A tryptophan stands out on one helix of this site, with a glutamine and a tyrosine of the binder resting against it. The target is a DNA-binding protein from Bacillales, and the binder is a 67-residue minibinder. All structures and outcomes here are computed predictions, untested by experiment.

Target sequence: MKPVHEDETKMLMQSVGCNLRKLRKERKLSLEELAALTGVSKLTLGNIERGDTNPTIGMMWKISKQLEVPLMALLKPGNAVSISRAGEGPKYDSDHPGWTLEPMFSDVREKLEMHRAYVQPHTVYIPENHHAGTIEIVTVMAGSIELTIGEKTYSLQTFDSIQFSATESHRYHNAGGEEAVLHLTMCYP

Starting binder: RLKISSPGALRRATEALERALQRFYEADPELSIAEALARLSERYETPFGTPESYEDLGPHFEQEERR

Here is the predicted structure of the unmutated complex.
Amino acid sequence: MKPVHEDETKMLMQSVGCNLRKLRKERKLSLEELAALTGVSKLTLGNIERGDTNPTIGMMWKISKQLEVPLMALLKPGNAVSISRAGEGPKYDSDHPGWTLEPMFSDVREKLEMHRAYVQPHTVYIPENHHAGTIEIVTVMAGSIELTIGEKTYSLQTFDSIQFSATESHRYHNAGGEEAVLHLTMCYP
Amino acid sequence: RLKISSPGALRRATEALERALQRFYEADPELSIAEALARLSERYETPFGTPESYEDLGPHFEQEERR
């Protein structure tokens, strides 16, 4: 169980307010116009934008629907600077022994994800490939990796990068004797 | 805990979180957004933007969306 701290609630309310103001301004709407569109009073919308209130899920849902965005776009963290420190993030278990992911950044609004992959020696990993229009960029941060895309295999050394369409079948192989560390970037359409 | 085999699985789990929030709205629209997110963290063990496990979202999401 992960309790919500007062600092986390305050940061959330500030993030929601910042996101709402940005979305409203992008659409060139006044607070009065947004109130008319959403059925939420101008006063309440102003309080939300200032981070002064903890709105109900029903209120936020109405706003997200009228702005035609997912609710999560209003709720994402608004930090100006984020740092991902290697080894300190959560690591997800995988069905593939020797392949471990550590998330770095995920930004639904910017349609971008970054992850670290820790690839043990001799590991072969074949990911799912399906998002049409998705670009994948792989950078080797330590060790080396063989990346097969379609019928071609590319050998990548430390600091090499490759960009390819994620709709292509691809396979990772650490043919070396040392752990490889990769930064994986996914850019969605 | 979710199991993530590819970066695309994170996006799918984010979409599953969106649907779970919709169900909270349908059950209790007066629930505050901070409380709704706290319940998601307890139930699905996922932080915003940095999920710890997508495996829990998958099974729980399917069970809760059967209607």

Each candidate makes replacements in the template, the best binder so far.

## Candidate 1: I4L

Could you say whether the binder is predicted to attach better after I4L?

No, about as before. The binder's loop residue Ile4 touches target Tyr92 and Leu101 and shares a backbone hydrogen bond with Asp93. Leucine keeps only Tyr92, a loss the outcome does not reflect. The template stays.

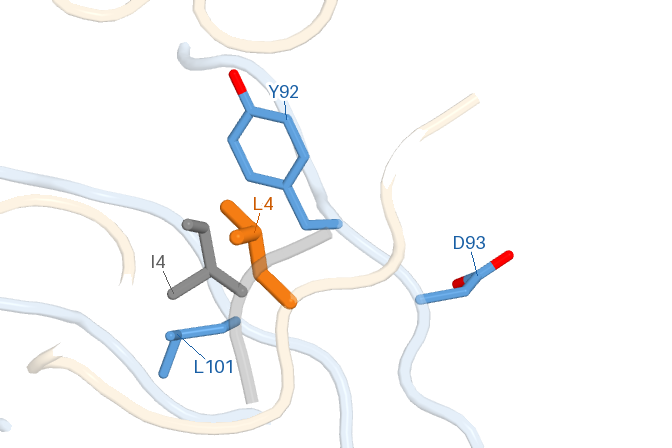
I4L, with the old side chain gray, the new one orange, and target Tyr92, Asp93 and Leu101 blue. Throughout, dashed lines are the polar contacts of just the one model drawn; the text goes by what most predictions agree on, which may be fewer bonds.

## Candidate 2: L21F

Does L21F sacrifice predicted binding strength?

No, it is preserved. Leu21, in binder helix 1, meets target Ile57, Leu71 and Met72, and phenylalanine also reaches Leu75. Binder Glu18 gains contact with target Trp61 but loses its hydrogen bond to Met72, so the changes may cancel. Leucine stays.

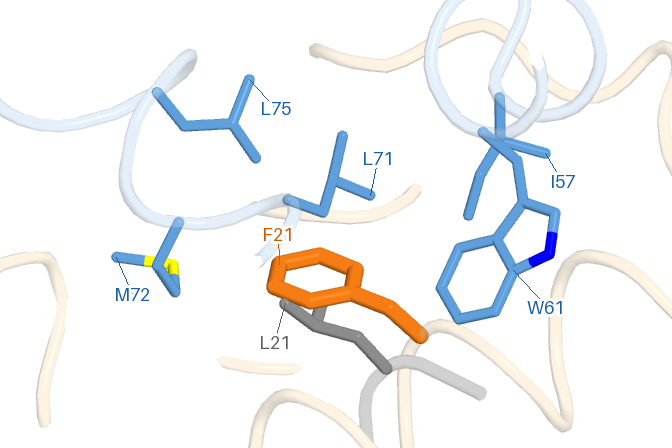
L21F with target Ile57, Trp61, Leu71, Met72 and Leu75.

## Candidate 3: P51Y

True or false: the P51Y variant is predicted to bind less tightly than the template.

False; modelled binding is roughly equal. The pose shifts, but neither residue at this helix 3 position touches the target steadily. Proline stays.

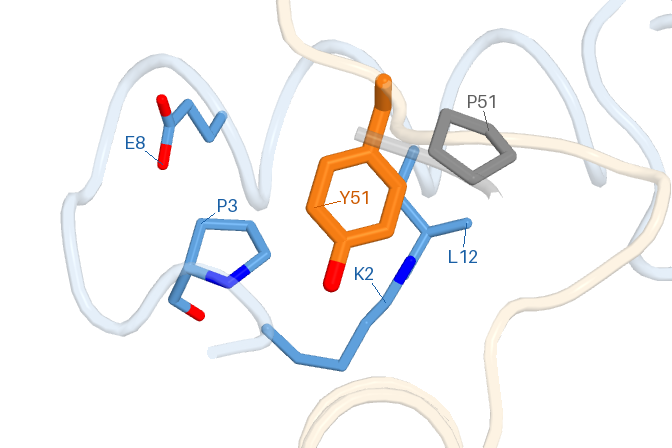
P51Y near target Glu8 and Leu12, with the old binder laid onto the new pose.

## Candidate 4: L31G

Does L31G cost us anything in predicted binding?

Yes, binding is lost in the model. The binder's loop residue Leu31 hydrogen-bonds to target Ile57, backbone to backbone. Glycine could too, but the variant has no reliable pose, perhaps because the loop becomes too flexible. Leucine stays.

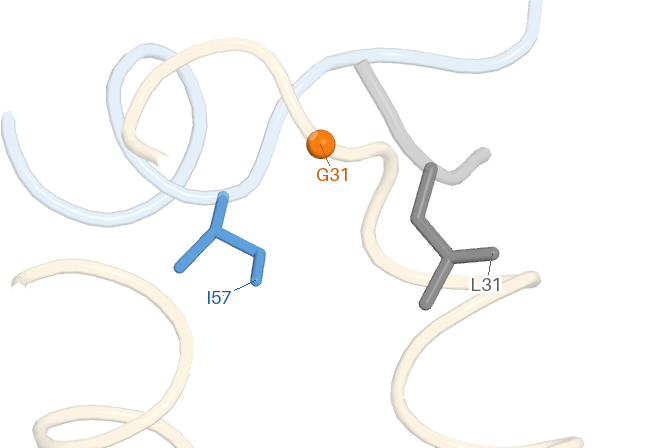
L31G beside target Ile57.

## Candidate 5: P7A

After P7A, is the binder expected to attach better?

No, about as before. Pro7, in a binder loop, lies against target His115, Leu184 and Met186. In a shifted pose, alanine touches Met186 and Tyr188 and retains the backbone hydrogen bond to Tyr188, suggesting that a smaller nonpolar residue suffices. The template is unchanged.

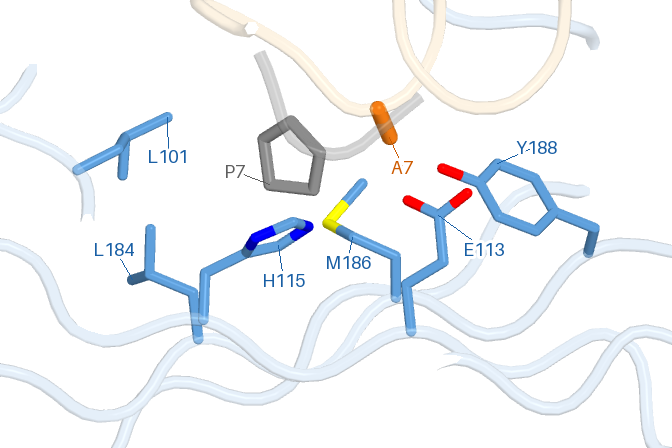
P7A with target His115, Leu184, Met186 and Tyr188.

## Candidate 6: R11A

Does R11A sacrifice binding strength?

No, predicted strength is preserved. Arg11 of binder helix 1 leans on target Tyr188 and has a backbone hydrogen bond with Glu113. Alanine merely grazes Glu113, so those contacts seem dispensable. The template keeps arginine.

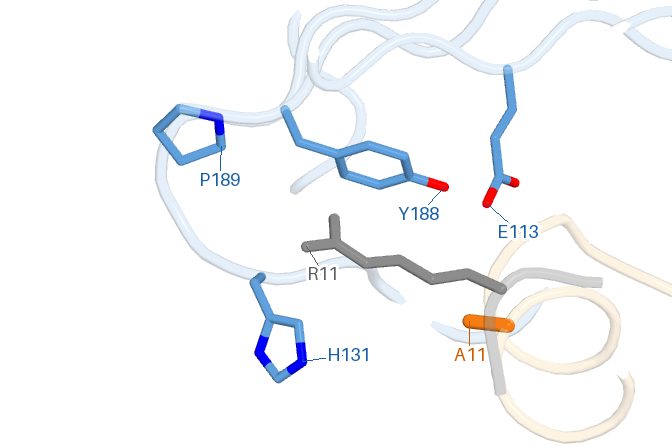
R11A with target Glu113 and Tyr188.

## Candidate 7: E52K

True or false: the E52K variant is expected to bind less tightly than the template.

False; computed binding is about equal. Glu52 of binder helix 3 only brushes target Tyr92, and lysine finds no lasting partner, which may explain why charge reversal is tolerated. The pose shifts, and binder Leu10 loses its packing against target Glu113. Glutamate stays.

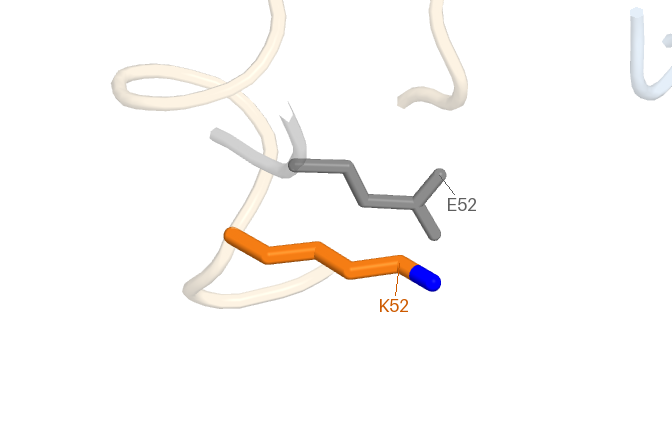
E52K, with the old binder laid onto the new pose and no target residue near enough to draw.

## Candidate 8: A36Q

Does A36Q cost us anything in binding?

Yes, predicted binding drops. Ala36 of binder helix 2 lightly touches target Ile57, and with glutamine the binder cannot be placed confidently. A longer, polar side chain may fit poorly beside that hydrophobic residue. Alanine stays.

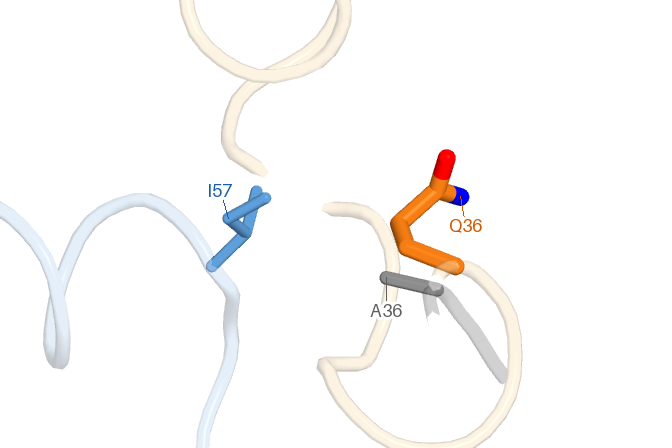
A36Q beside target Ile57.

## Candidate 9: I4F/E18R

Could you say whether I4F/E18R makes the binder attach better?

No, it is predicted to attach less well. In the template, Ile4 sits against target Tyr92 and Leu101, while Glu18 of helix 1 hydrogen-bonds to the backbone of target Leu71 and Met72. The variant has no dependable pose. Arginine cannot accept hydrogen bonds as glutamate does, and phenylalanine may crowd the loop, so either could be responsible. Neither is kept.

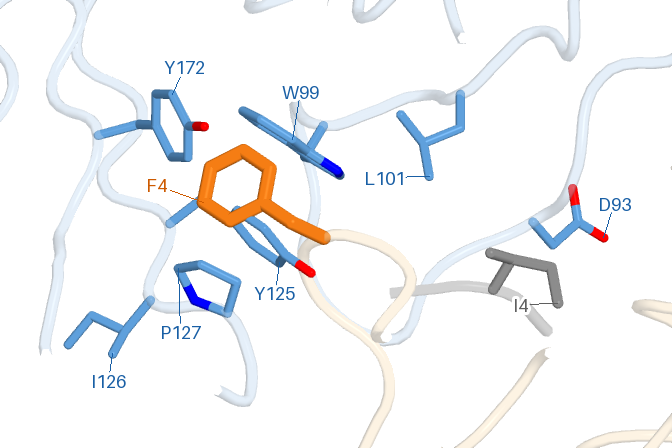
I4F near target Asp93, Trp99, Leu101 and Tyr125, with the variant laid onto the earlier pose.

## Candidate 10: Q22F

Does Q22F sacrifice binding strength?

No, computed strength is preserved. Gln22 of binder helix 1 rests on target Trp61, as does phenylalanine in a shifted pose. Pairing aromatic rings brings no evident advantage, and glutamine stays.

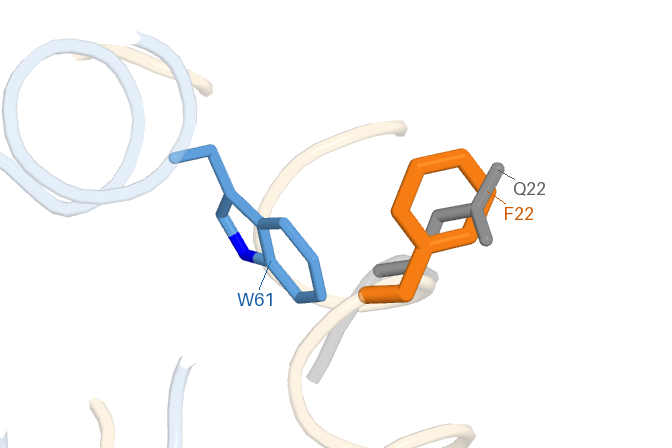
Q22F beside target Trp61.

## Candidate 11: S6E/P29D

True or false: the S6E/P29D variant is predicted to bind less tightly than the template.

True, modelled binding is weaker. Both binder loop residues make backbone hydrogen bonds, Ser6 with target Tyr125 and Pro29 with target Gly58. The variant's placement is uncertain. Added negative charge or lost proline rigidity could be the cause, but the effects cannot be separated. Both replacements are dropped.

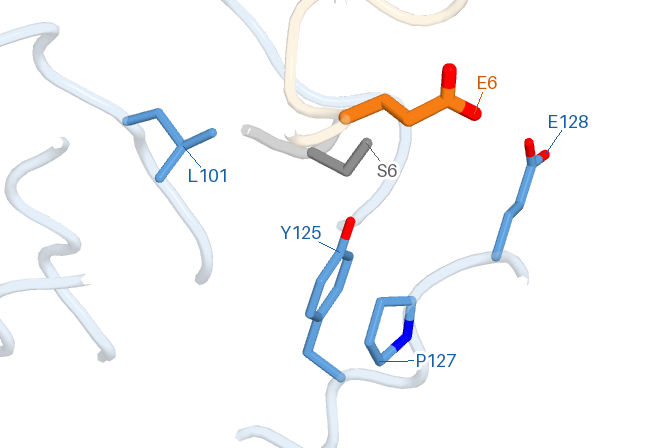
S6E with target Leu101, Tyr125, Pro127 and Glu128.

## Candidate 12: P59M

Does P59M cost us anything in binding?

No, it brings a large predicted gain. Pro59 of binder helix 3 has no steady target contact, whereas methionine settles against target Tyr92. Its flexible, nonpolar side chain suits an aromatic ring, and removing proline may also steady the helix.

Elsewhere, binder Lys3 gains packing with target Asp95, and binder Ser5 gains hydrogen bonds with Asp95 and Trp99. Binder Pro7 loses its packing with target His115, as does binder Leu21 with Ile57 and Met72, so the benefit may involve a wider adjustment. This candidate becomes the template.

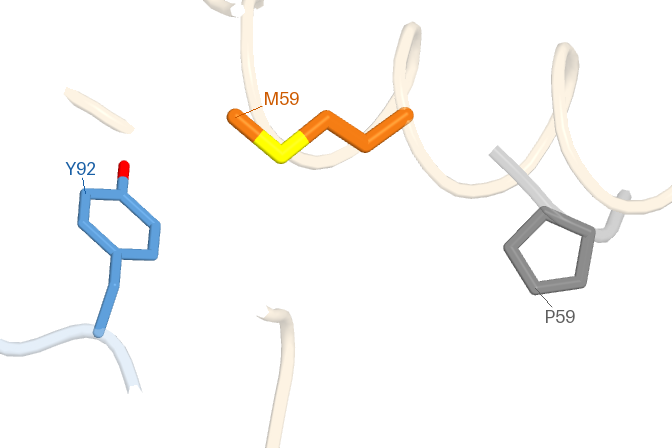
P59M beside target Tyr92, with the old binder laid onto the new pose.

## Candidate 13: A34H

After A34H, is the binder predicted to attach better?

No, about as before. Ala34 of binder helix 2 skims target Thr9, Leu12 and Asn54. Histidine presses against them and hydrogen-bonds with Thr9 and Asn54. However, binder Arg1, Leu31 and Phe48 lose packing with target Asp93, Ile57 and His5 respectively, possibly offsetting this. Alanine stays.

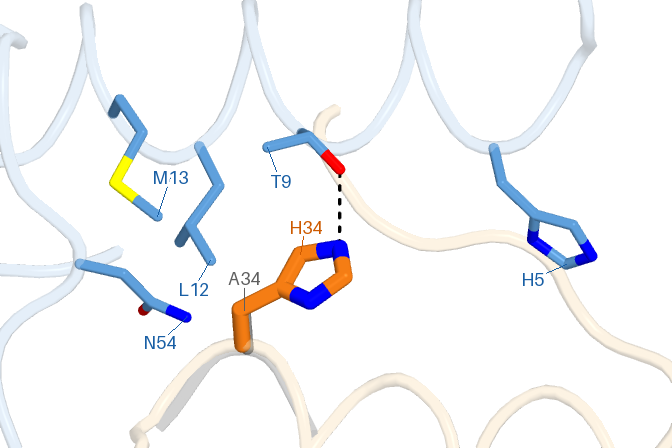
A34H with target His5, Thr9, Leu12 and Asn54.

## Candidate 14: I4L/D56E

Does I4L/D56E sacrifice binding strength?

No, predicted strength improves. This time binder Leu4 keeps isoleucine's contacts and adds target His115. In binder helix 3, Glu56 retains aspartate's hydrogen bond to target Tyr92, and its longer side chain also lies against that residue. Binder Lys3 gains a salt bridge with target Asp95, and binder Leu10 a backbone hydrogen bond with Glu113. Target Ile57 trades packing with binder Leu31 for Leu21.

I4L alone was neutral, but on an earlier template, so neither replacement can take sole credit. Both enter the template.

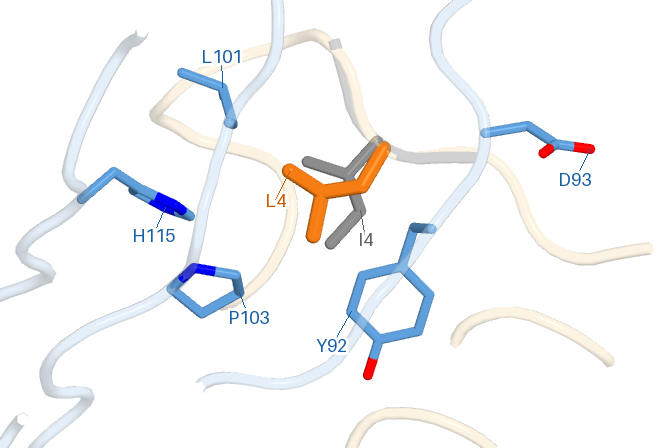
I4L with target Tyr92, Asp93, Leu101 and His115.

## Candidate 15: A34V/P51V

True or false: the A34V/P51V variant is expected to bind less tightly than the template.

True, predicted binding is weaker. In binder helix 2, Val34 keeps alanine's contact with target Thr9 and adds Asn54. In helix 3, Val51 touches target Pro77 as proline did. Binder Leu4 swaps target His115 for Pro103, binder Leu37 gains target Leu75, and binder Leu10 loses its hydrogen bond and packing with target Glu113. These distant losses may matter, but the contacts do not single out either valine. Neither is kept.

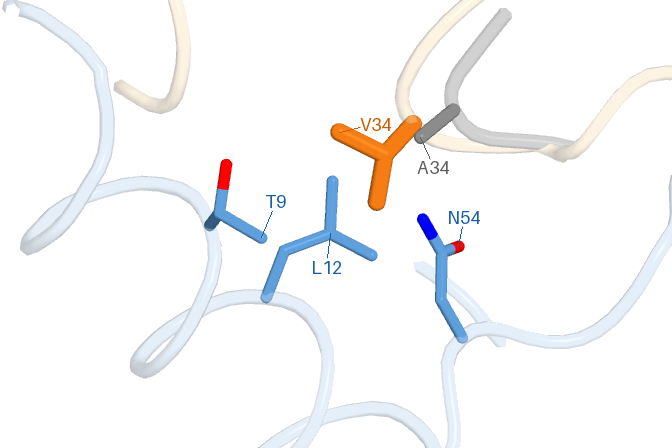
A34V with target Thr9, Leu12 and Asn54.

## The resulting design

The best design overall carries I4L/D56E/P59M and is predicted to bind far better than the start.

Final binder: RLKLSSPGALRRATEALERALQRFYEADPELSIAEALARLSERYETPFGTPESYEELGMHFEQEERR

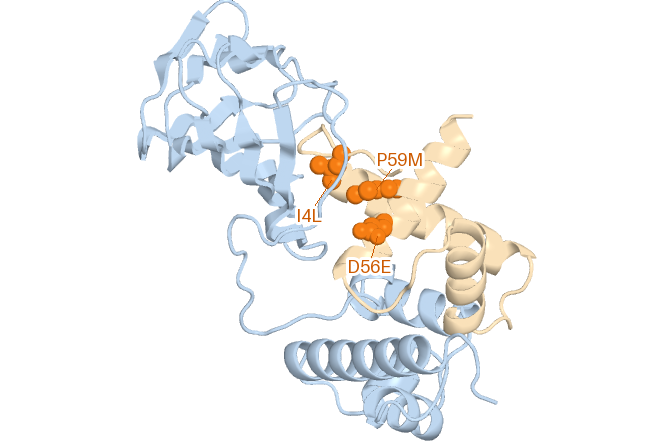
The final complex, with the target pale blue, the binder pale orange and the I4L/D56E/P59M side chains as orange spheres.

The predictions favor a binder that surrounds target Tyr92, with an aliphatic residue at position 4, methionine at 59 and a hydrogen-bonding glutamate at 56. Nearby, binder Lys3 pairs with target Asp95. Helix 1 offers Glu18 to the backbone of target Leu71 and Met72, a hydrophobic residue at 21 to Ile57 and Leu71, and its Tyr25 to target Trp61. Binder Pro29, Leu31 and Ile33 make backbone hydrogen bonds with target Gly58, Ile57 and Pro55.

Binder positions 7, 11, 22 and 52 tolerate the replacements tried, and extra contacts at 21 or 34 bring no predicted gain. The predictions disfavor glycine at 31, glutamine at 36, and the pairs I4F/E18R, S6E/P29D and A34V/P51V.